# Predicted effects of mutations in a minibinder against a WGR domain

## The target and its site

The target was a WGR domain-containing protein from Burkholderiaceae, possibly one domain of a longer chain. WGR domains take their name from a conserved Trp-Gly-Arg motif.

Target sequence: MIAVPPIDLKQGHVARWESTTRFYELRLFRDFFGSPVALRSWGQKDGTRIRTLQTILEADHECAPLFRLVIKRMRGRPYTLCKIC

The site combined three surfaces. One was rich in arginine (Arg22, Arg40, Arg49, Arg51, Arg73, Arg77) and also held Tyr24 and Trp42. The second was a strand, Arg51 to Ile56, with backbone groups free to pair. The third was a greasy patch formed by Phe29, Phe32 and Phe33.

The binder was a 93-residue minibinder with three helices and one interfacial strand. In the starting design, acidic helix 1 faced the arginines, strand 1 paired with the target strand, and helices 2 and 3 covered the phenylalanines.

Starting design: SDEDEEEEEAAEEKKGKNRVVVYENKGGIPEDEFIILIQLRPYARRKIKKYIKSGKKKEIIELLEKLLEYFKEKGMKNAVEVVEDLLEFARSA

Backbone model:
């Protein structure tokens, strides 16, 4: 079981999963307006067809549950965790 | 596939009541600038309205002016253009 790191929005967080040709990446950070934000990006590693889903959270405490949700979901997909910080 | 992952993510976010916007970088914009543009586009006008409604018009204009200077120093032409539009909006509101 992969544990969510302690949330630090000043540094931000990145978790990245990869398959042979594709990636899925989660970024958590505080945006320019002070809101906690999650960016989930996926697509081809060669840079084609990259899509990004922005989720603007209402409170900092929503970050850890979202992180856990993504980690749990990615266990069911054919990807390998390459980075988590 | 991309479509399956996008559909699954969007369906889950609807249940969470969070605002969800999907972006695609079709224009060849550098990735670091693209991430900045996501932060500035559809959400920023709503934030600016809230600041003005709260009596914080000066504060949001000062923030935008600092961002403009920063993006100009970094040579992020697309971000500069967007912030200039946001400043015009904020000053007119």
């Amino acid at each position: 079981m992969i544990a969510v790191p302690p949330i630090d929005l000043k540094q931000g967080h990145v978790a990245r999963w990869e398959s042979t040709t594709r990636f899925y990446e989660l970024r958590l950070f505080r945006d320019f307006f002070g809101s906690p934000v999650a960016l989930r990006s996926w697509g081809q590693k060669d840079g084609t067809r990259i899509r990004t889903l922005q989720t603007i959270l209402e409170a900092d405490h929503e970050c850890a549950p979202l992180f856990r949700l993504v980690i749990k979901r990615m266990r069911g997909r054919p990807y390998t965790l390459c980075k988590i910080c | 596939s991309d479509e399956d992952e996008e559909e699954e993510e969007a369906a889950e976010e609807k249940k969470g009541k969070n605002r969800v916007v999907v972006y695609e970088n079709k224009g060849g914009i550098p990735e670091d600038e693209f991430i900045i543009l996501i932060q500035l586009r559809p959400y920023a006008r709503r934030k600016i309205k809230k600041y003005i409604k709260s009596g914080k018009k000066k504060e949001i204009i000062e923030l935008l002016e600092k961002l403009l200077e920063y993006f100009k120093e970094k040579g992020m032409k697309n971000a500069v253009e967007v912030v200039e539009d946001l400043l015009e909006f904020a000053r007119s509101a």

Every structure, gain, loss and null result below was computed; none was measured.

## The start of helix 1 and the loop after it

The first mutant, D2L/R19L/N25E, altered helix 1 and both ends of strand 1. Binder Asp2 formed salt bridges with target Arg22 and Arg49, and its backbone hydrogen-bonded to Trp42. Arg19 lightly touched Gln54, Thr55 and Ile56, and Asn25 grazed Ile50. The mutant was predicted to destabilize the complex, and the parent was kept. None of the three new side chains was placed reliably, so the contacts could not explain the loss or divide it among the mutations.

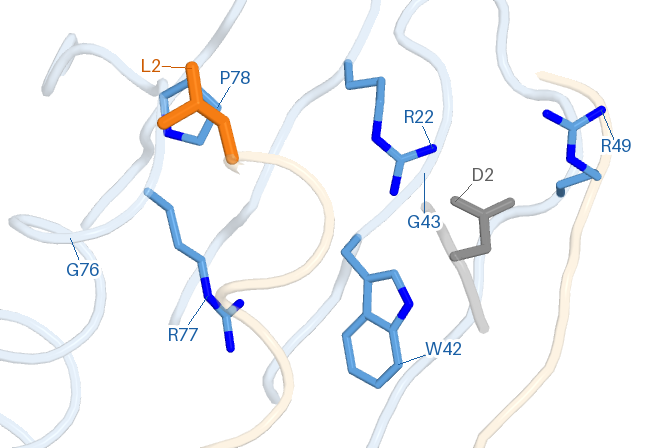
D2L in the first mutant, laid onto the earlier design's pose, with the old side chain in gray, the new one in orange and target residues including Arg22, Trp42, Arg49 and Pro78 in blue. The close-ups each come from a single predicted structure, whose polar contacts are dashed; some don't hold up in repeat predictions, and the text doesn't count them.

D2L returned in D2L/V21M. Binder Val21, in strand 1, shared a backbone-to-backbone hydrogen bond with target Gln54. This mutant came out ahead in the prediction and became the parent. Leu2 now lay against target Pro78 and Tyr79, Met21 kept the backbone bond, and neighboring Glu3 gained a salt bridge with Arg49. Leucine probably suited the apolar faces of Pro78 and Tyr79, although V21M was not tested separately.

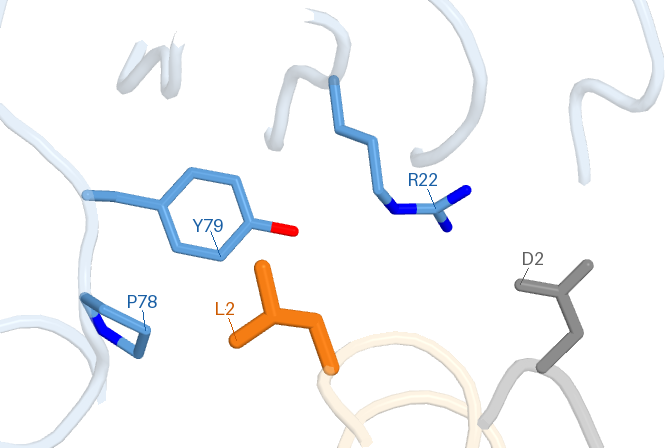
D2L in the second mutant, with the old binder laid onto the new pose and target Arg22, Pro78 and Tyr79 drawn.

The next mutant was E6F/R19G/Y51W. Binder Glu6 had touched target Tyr24 and Trp42 and hydrogen-bonded to Tyr79; Arg19 had paired with Ile56 through its backbone and lain against it; Tyr51, in helix 2, had grazed Phe33. Predicted binding was essentially unchanged, so the parent stayed. Phe6 spread over Tyr24, Trp42, Met74, Arg77 and Tyr79, while Gly19 kept only the backbone bond. The broader aromatic contact may have been offset by losses elsewhere.

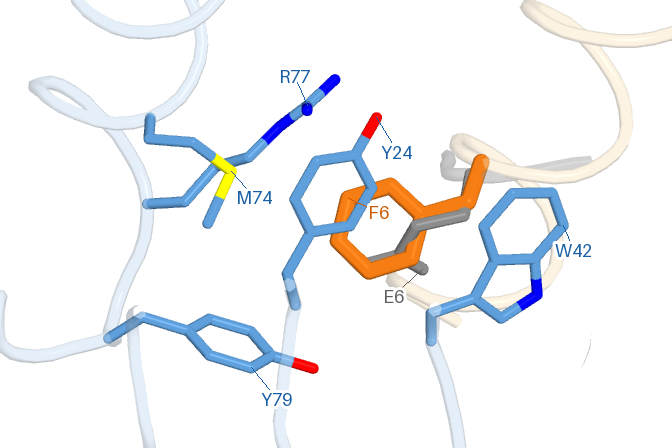
E6F in the mutant with R19G and Y51W, with target Tyr24, Trp42, Met74, Arg77 and Tyr79 drawn.

E3P/Y43S removed two side chains with defined partners. Binder Glu3 had a salt bridge with target Arg49, and Tyr43, in helix 2, hydrogen-bonded to Asp31 and rested on Ile56. The mutant was neither a better nor a poorer predicted binder, and the parent was retained. Pro3 made no lasting contact and Ser43 only brushed Ile56. Glu5, however, moved its salt bridge from Arg77 to Arg22, which may have made up for part of the lost charge pairing.

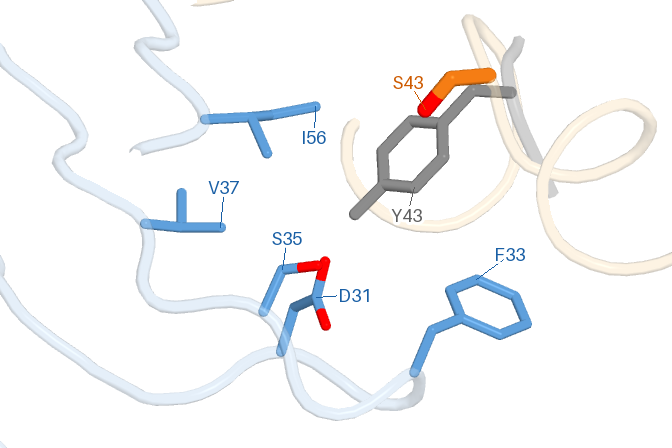
Y43S, with target Asp31, Phe33, Ser35, Val37 and Ile56 drawn.

E6F then appeared with V20N. The parent still had Glu6 against target Tyr24 and Trp42, and Val20, in strand 1, against Leu53. E6F/V20N was predicted to strengthen binding and became the parent. Phe6 made the same broad set of contacts as before, while Asn20 touched Leu53 and Thr55 and hydrogen-bonded to Thr55. The polar asparagine probably suited Thr55 better than valine could, but the gain belonged to the pair.

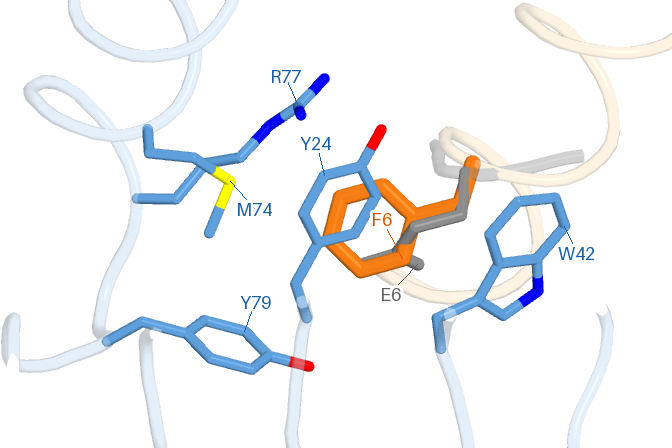
E6F in the mutant with V20N, with target Tyr24, Trp42, Met74, Arg77 and Tyr79 drawn.

## Helix 2 and its neighbors

E3D/E31Y shortened one acid and replaced another. Binder Glu3 lay against target Arg22 and formed a salt bridge with it, whereas Glu31, near the start of helix 2, sat close to target Glu25, a like charge. The mutant was a better predicted binder and became the parent. Asp3 kept the salt bridge and also reached Trp42. Tyr31 contacted Phe23, Glu25, Ser41 and Ile50, with hydrogen bonds to Glu25 and Ser41. Relief of the repulsion at Glu25 was a likely contributor.

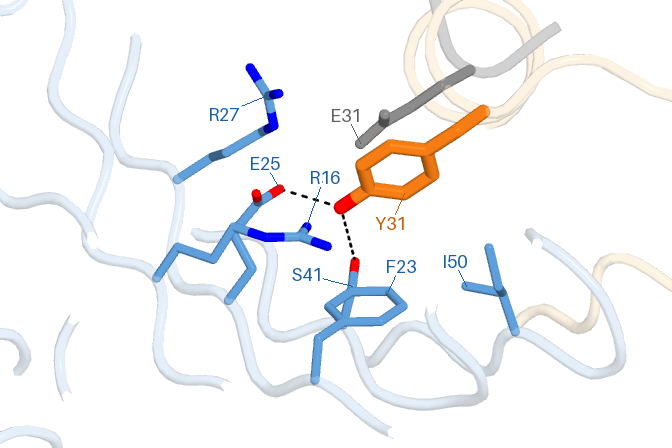
E31Y, with target Arg16, Phe23, Glu25, Arg27, Ser41 and Ile50 drawn.

D3F/E7F/F71M replaced two acids in helix 1 and an aromatic in helix 3. Binder Asp3 was paired with target Arg22 and touched Trp42; Glu7 bonded to Trp42 and formed a salt bridge with Arg51; Phe71 lay on Phe32. This mutant came out behind in the prediction, leaving the parent in place. Phe3 only skimmed Arg51, and neither Phe7 nor Met71 held a steady contact. The loss of two negative charges beside arginines probably contributed, though F71M may have as well.

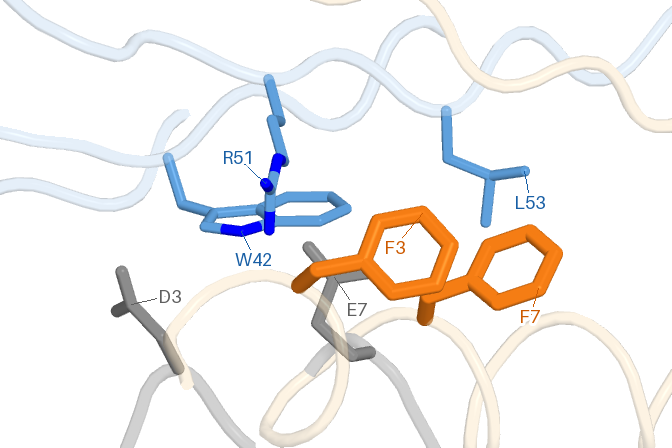
D3F and E7F, with the old binder laid onto the new pose and target Trp42, Arg51 and Leu53 drawn.

N25K/I38V/Y70E followed. Binder Asn25 shared a backbone-to-backbone hydrogen bond with target Ile50. Ile38, in helix 2, touched Thr52 and Gln54 and hydrogen-bonded to Gln54 through its backbone; Tyr70, in helix 3, had no steady target contact. The mutant was predicted to stabilize the complex and became the parent. Lys25 kept the backbone bond, and its side chain added a hydrogen bond to the backbone of Gly47. Val38 gave up Thr52, and Glu70 remained clear of the target. The longer reach of lysine was the plainest candidate for the gain, but it was not isolated.

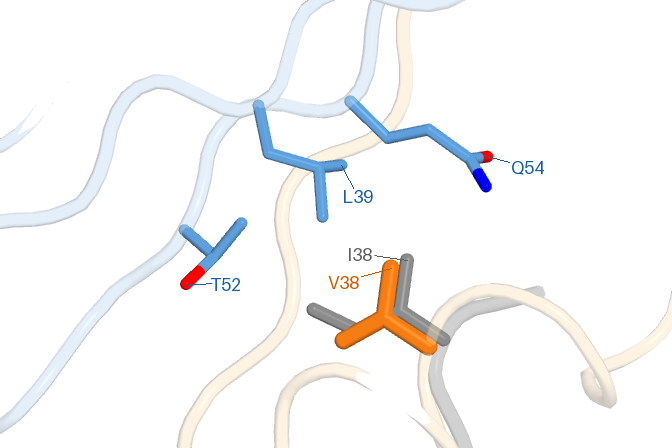
I38V, with target Leu39, Thr52 and Gln54 drawn.

L2I/Y23H/V38I reversed the change at position 38. Binder Leu2 covered target Pro78 and Tyr79; Tyr23, in strand 1, paired with Thr52 through its backbone and touched Gln54; Val38 contacted Gln54. The prediction showed no meaningful shift, and the parent stood. Ile2 made only slight contact with Arg49, His23 kept the backbone bond and gained one to Gln54, and Ile38 regained Thr52. Small losses and gains may have balanced.

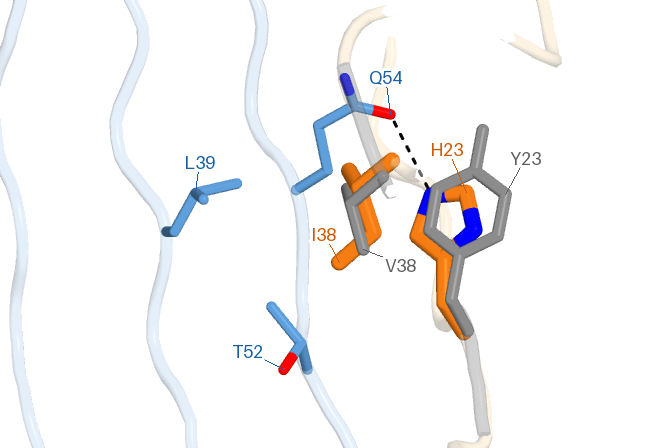
Y23H and V38I, with target Leu39, Thr52 and Gln54 drawn.

## Helix 1 beside strand 1

In E9Y/E24D, binder Glu9 began with a salt bridge to target Arg77, and Glu24, at the end of strand 1, lay against Arg51. Predicted binding held level, and the parent was kept. Tyr9 rested on Arg73 instead, while Asp24 formed a salt bridge with Arg51. Aspartate preserved the negative charge opposite Arg51, which may be why the shorter side chain was tolerated.

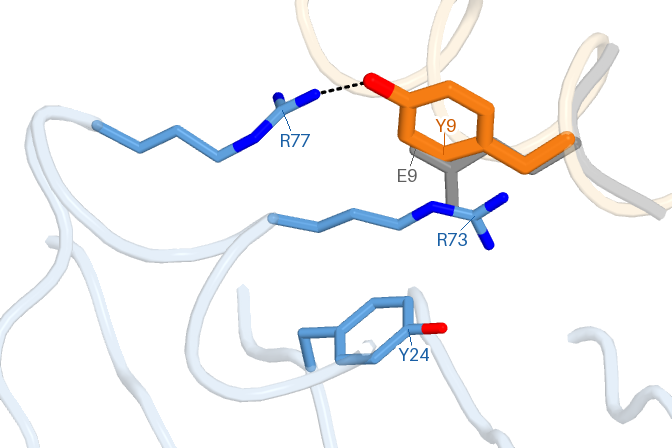
E9Y, with target Tyr24, Arg73 and Arg77 drawn.

E7Q/K17W/F34Y changed three regions. Binder Glu7 touched target Trp42 and formed a salt bridge with Arg51, Lys17 grazed Glu58 from the loop, and Phe34, in helix 2, covered Ile50 and Thr52. The mutant was about as good a predicted binder as the parent, which was retained. Gln7 and Trp17 held no steady contact, while Tyr34 kept its predecessor's contacts and hydrogen-bonded to Thr52. That added bond may have helped offset the lost charge pair.

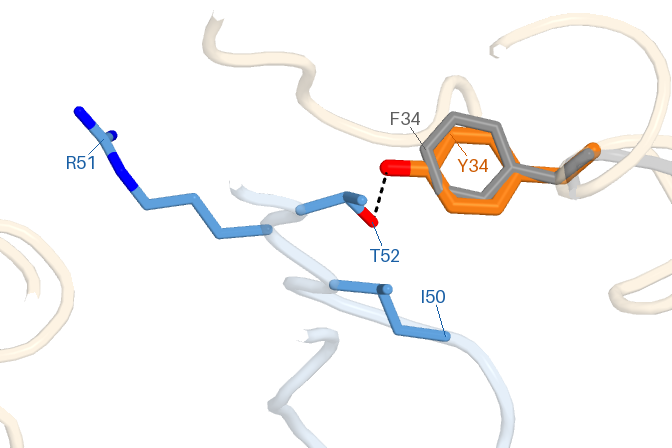
F34Y, with target Ile50, Arg51 and Thr52 drawn.

N18Q/Y31R returned to the start of helix 2. Binder Asn18 had no steady target contact; Tyr31 touched target Phe23, Glu25, Ser41 and Ile50 and hydrogen-bonded to Glu25 and Ser41. The mutant was predicted to weaken binding, so the parent remained. Gln18 was still without a partner. Arg31 formed a salt bridge with Glu25 and a hydrogen bond to Ser41, but sat near Arg27, where repulsion between like charges may have cost more than the new pairing returned.

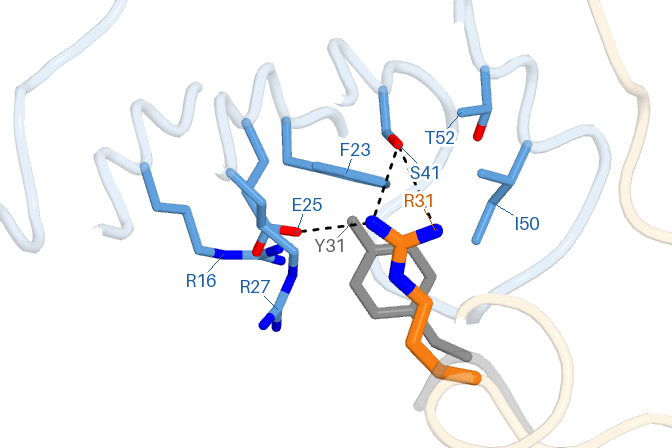
Y31R, with target Arg16, Phe23, Glu25, Arg27, Ser41, Ile50 and Thr52 drawn.

K17G/E24A trimmed two side chains. Binder Lys17 made slight contact with target Glu58, and Glu24 lay against Arg51. The mutant was predicted to destabilize the complex severely, and the parent was kept. Gly17 lost its contact, and Ala24 offered only a backbone bond to Thr52. Nearby, Arg19 lost its backbone bond to Ile56 and Asn20 its bond to Thr55. Removing the negative charge opposite Arg51 was a probable cause, with K17G a possible contributor.

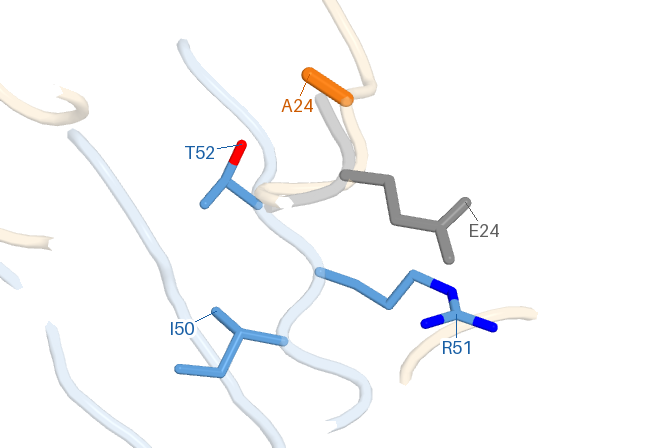
E24A, with target Ile50, Arg51 and Thr52 drawn.

Y23H/Y31M combined a histidine seen earlier with a new residue in helix 2. Binder Tyr23 paired with target Thr52 through its backbone and touched Gln54, while Tyr31 had its contacts around Phe23, Glu25, Ser41 and Ile50. The prediction barely distinguished the mutant from the parent, which stayed. His23 again bonded to Gln54, and Met31 kept only Ile50. Uncharged methionine brought no like charge near Glu25 or Arg27, which may explain why the lost contacts cost little.

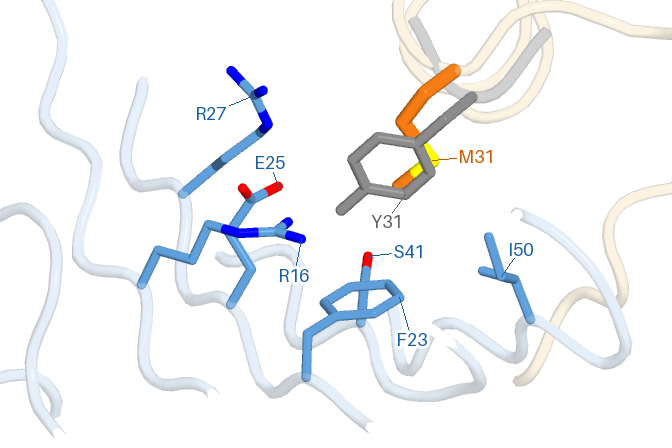
Y31M, with target Arg16, Phe23, Glu25, Arg27, Ser41 and Ile50 drawn.

A10E/N20L affected facing parts of helix 1 and strand 1. Binder Ala10 lay against target Leu53; Asn20 touched Leu53 and Thr55 and hydrogen-bonded to Thr55. The mutant was a poorer predicted binder, and the parent was unchanged. Glu10 made only a glancing contact with Arg51, and Leu20 kept Leu53 alone. Leucine cannot supply a side-chain hydrogen bond to Thr55, a likely part of the loss, but A10E could have added to it.

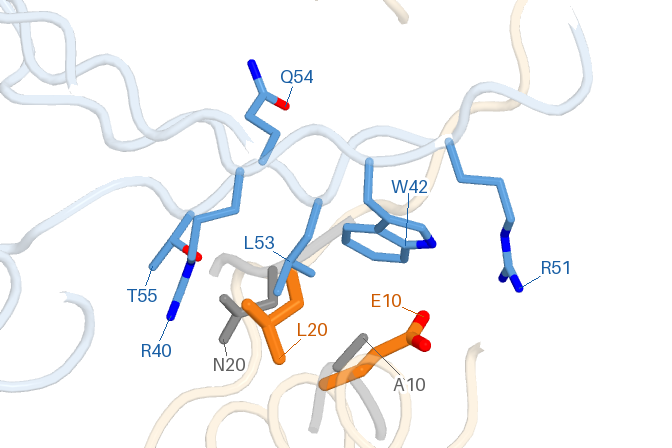
N20L and A10E, with target Arg40, Trp42, Arg51, Leu53, Gln54 and Thr55 drawn.

Y23F/P42G made two small changes. Binder Tyr23 held its backbone bond to target Thr52 and its contact with Gln54; Pro42, within helix 2, had no steady target contact. The mutant was predicted to strengthen binding and became the parent. Phe23 reproduced the contacts of tyrosine, and Gly42 just reached Gln54. These contacts did not explain the gain. Proline fits poorly inside a helix, so relief within the binder was one possibility.

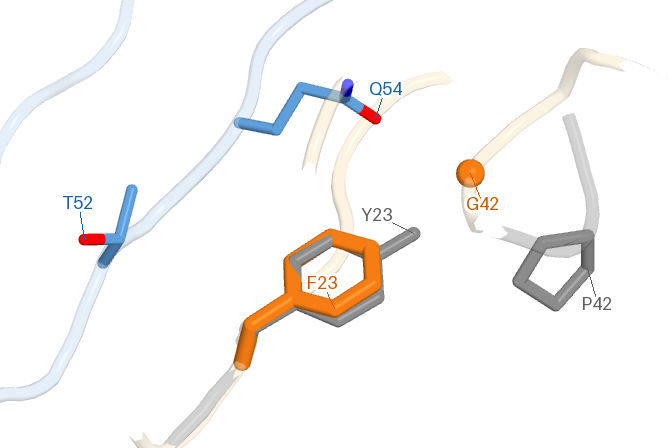
Y23F and P42G, with target Thr52 and Gln54 drawn.

E24H/Q39M came next. Binder Glu24 touched target Arg51 and formed a salt bridge with it; Gln39, in helix 2, lay on Phe29 and Phe32, and its side chain hydrogen-bonded to the backbone of Phe32. The mutant came out far behind in the prediction, and the parent was kept. His24 still hydrogen-bonded to Arg51 but lacked glutamate's full negative charge, a likely weakness there. Met39 kept both phenylalanines and lost the hydrogen bond, so Q39M may also have contributed.

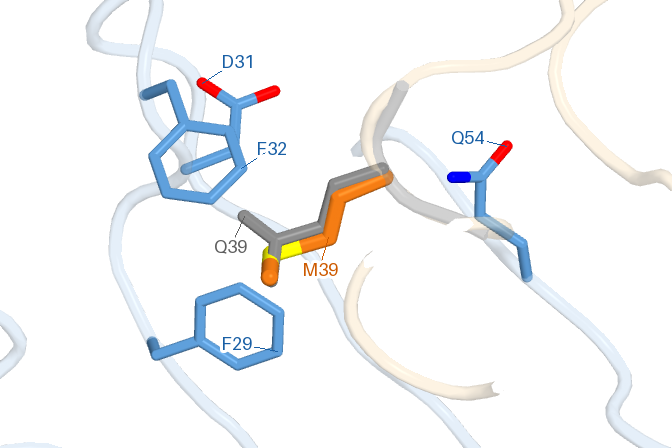
Q39M, with target Phe29, Asp31, Phe32 and Gln54 drawn.

## The final design

The best design overall was the Y23F/P42G mutant, which also carried D2L, E3D, E6F, V20N, V21M, N25K, E31Y, I38V and Y70E. It was predicted to bind far more strongly than the starting design, with a confidently modelled interface.

Final design: SLDDEFEEEAAEEKKGKNRNMVFEKKGGIPYDEFIILVQLRGYARRKIKKYIKSGKKKEIIELLEKLLEEFKEKGMKNAVEVVEDLLEFARSA

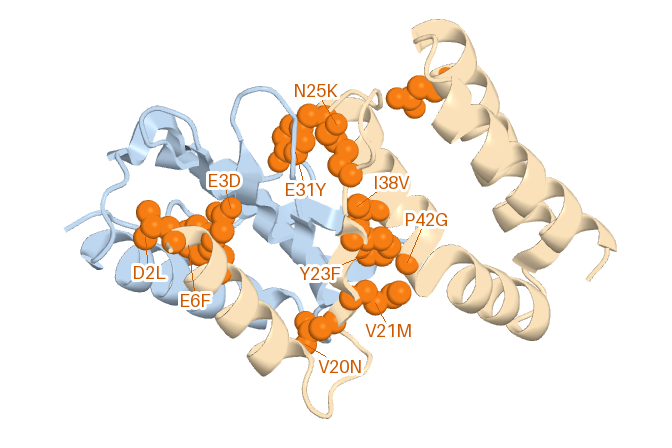
The whole final complex, with the target in pale blue, the binder in pale orange and the side chains that differ from the start as orange spheres.

## What this target wants from a binder

The predictions favor negative charge facing the target's arginines, broken by a few apolar side chains. Position 24 gave the most consistent signal: glutamate or aspartate served opposite Arg51, while mutants with alanine or histidine fell far behind, each alongside a second mutation. Acids at positions 3, 5, 7 and 9 supplied further charge pairs, though single replacements at 3, 7 and 9 were tolerated in some combinations. Leucine at position 2 and phenylalanine at position 6 suited the surface around Tyr24, Trp42, Pro78 and Tyr79.

Along the strand, the predictions favor keeping the backbone pairing with Thr52, Gln54 and Ile56. Asparagine at position 20 could also bond to Thr55; leucine there coincided with a loss. Lysine at position 25 reached Gly47 as part of a favorable combination.

At position 31, an uncharged side chain looked best. Tyrosine made the most contacts and methionine fared about equally, whereas glutamate faced Glu25 and arginine approached Arg27. Helices 2 and 3 should keep covering Phe32 and Phe33 with apolar side chains such as Ile36, Leu40, Leu63 and Leu67, although these four were never varied. Gln39 is worth keeping for its bond to Phe32, with the caveat that its replacement was tested only beside E24H.

The main things to avoid are losing the acid opposite Arg51, placing like charges near Glu25 or Arg27, and giving up charge pairs without new contacts in return.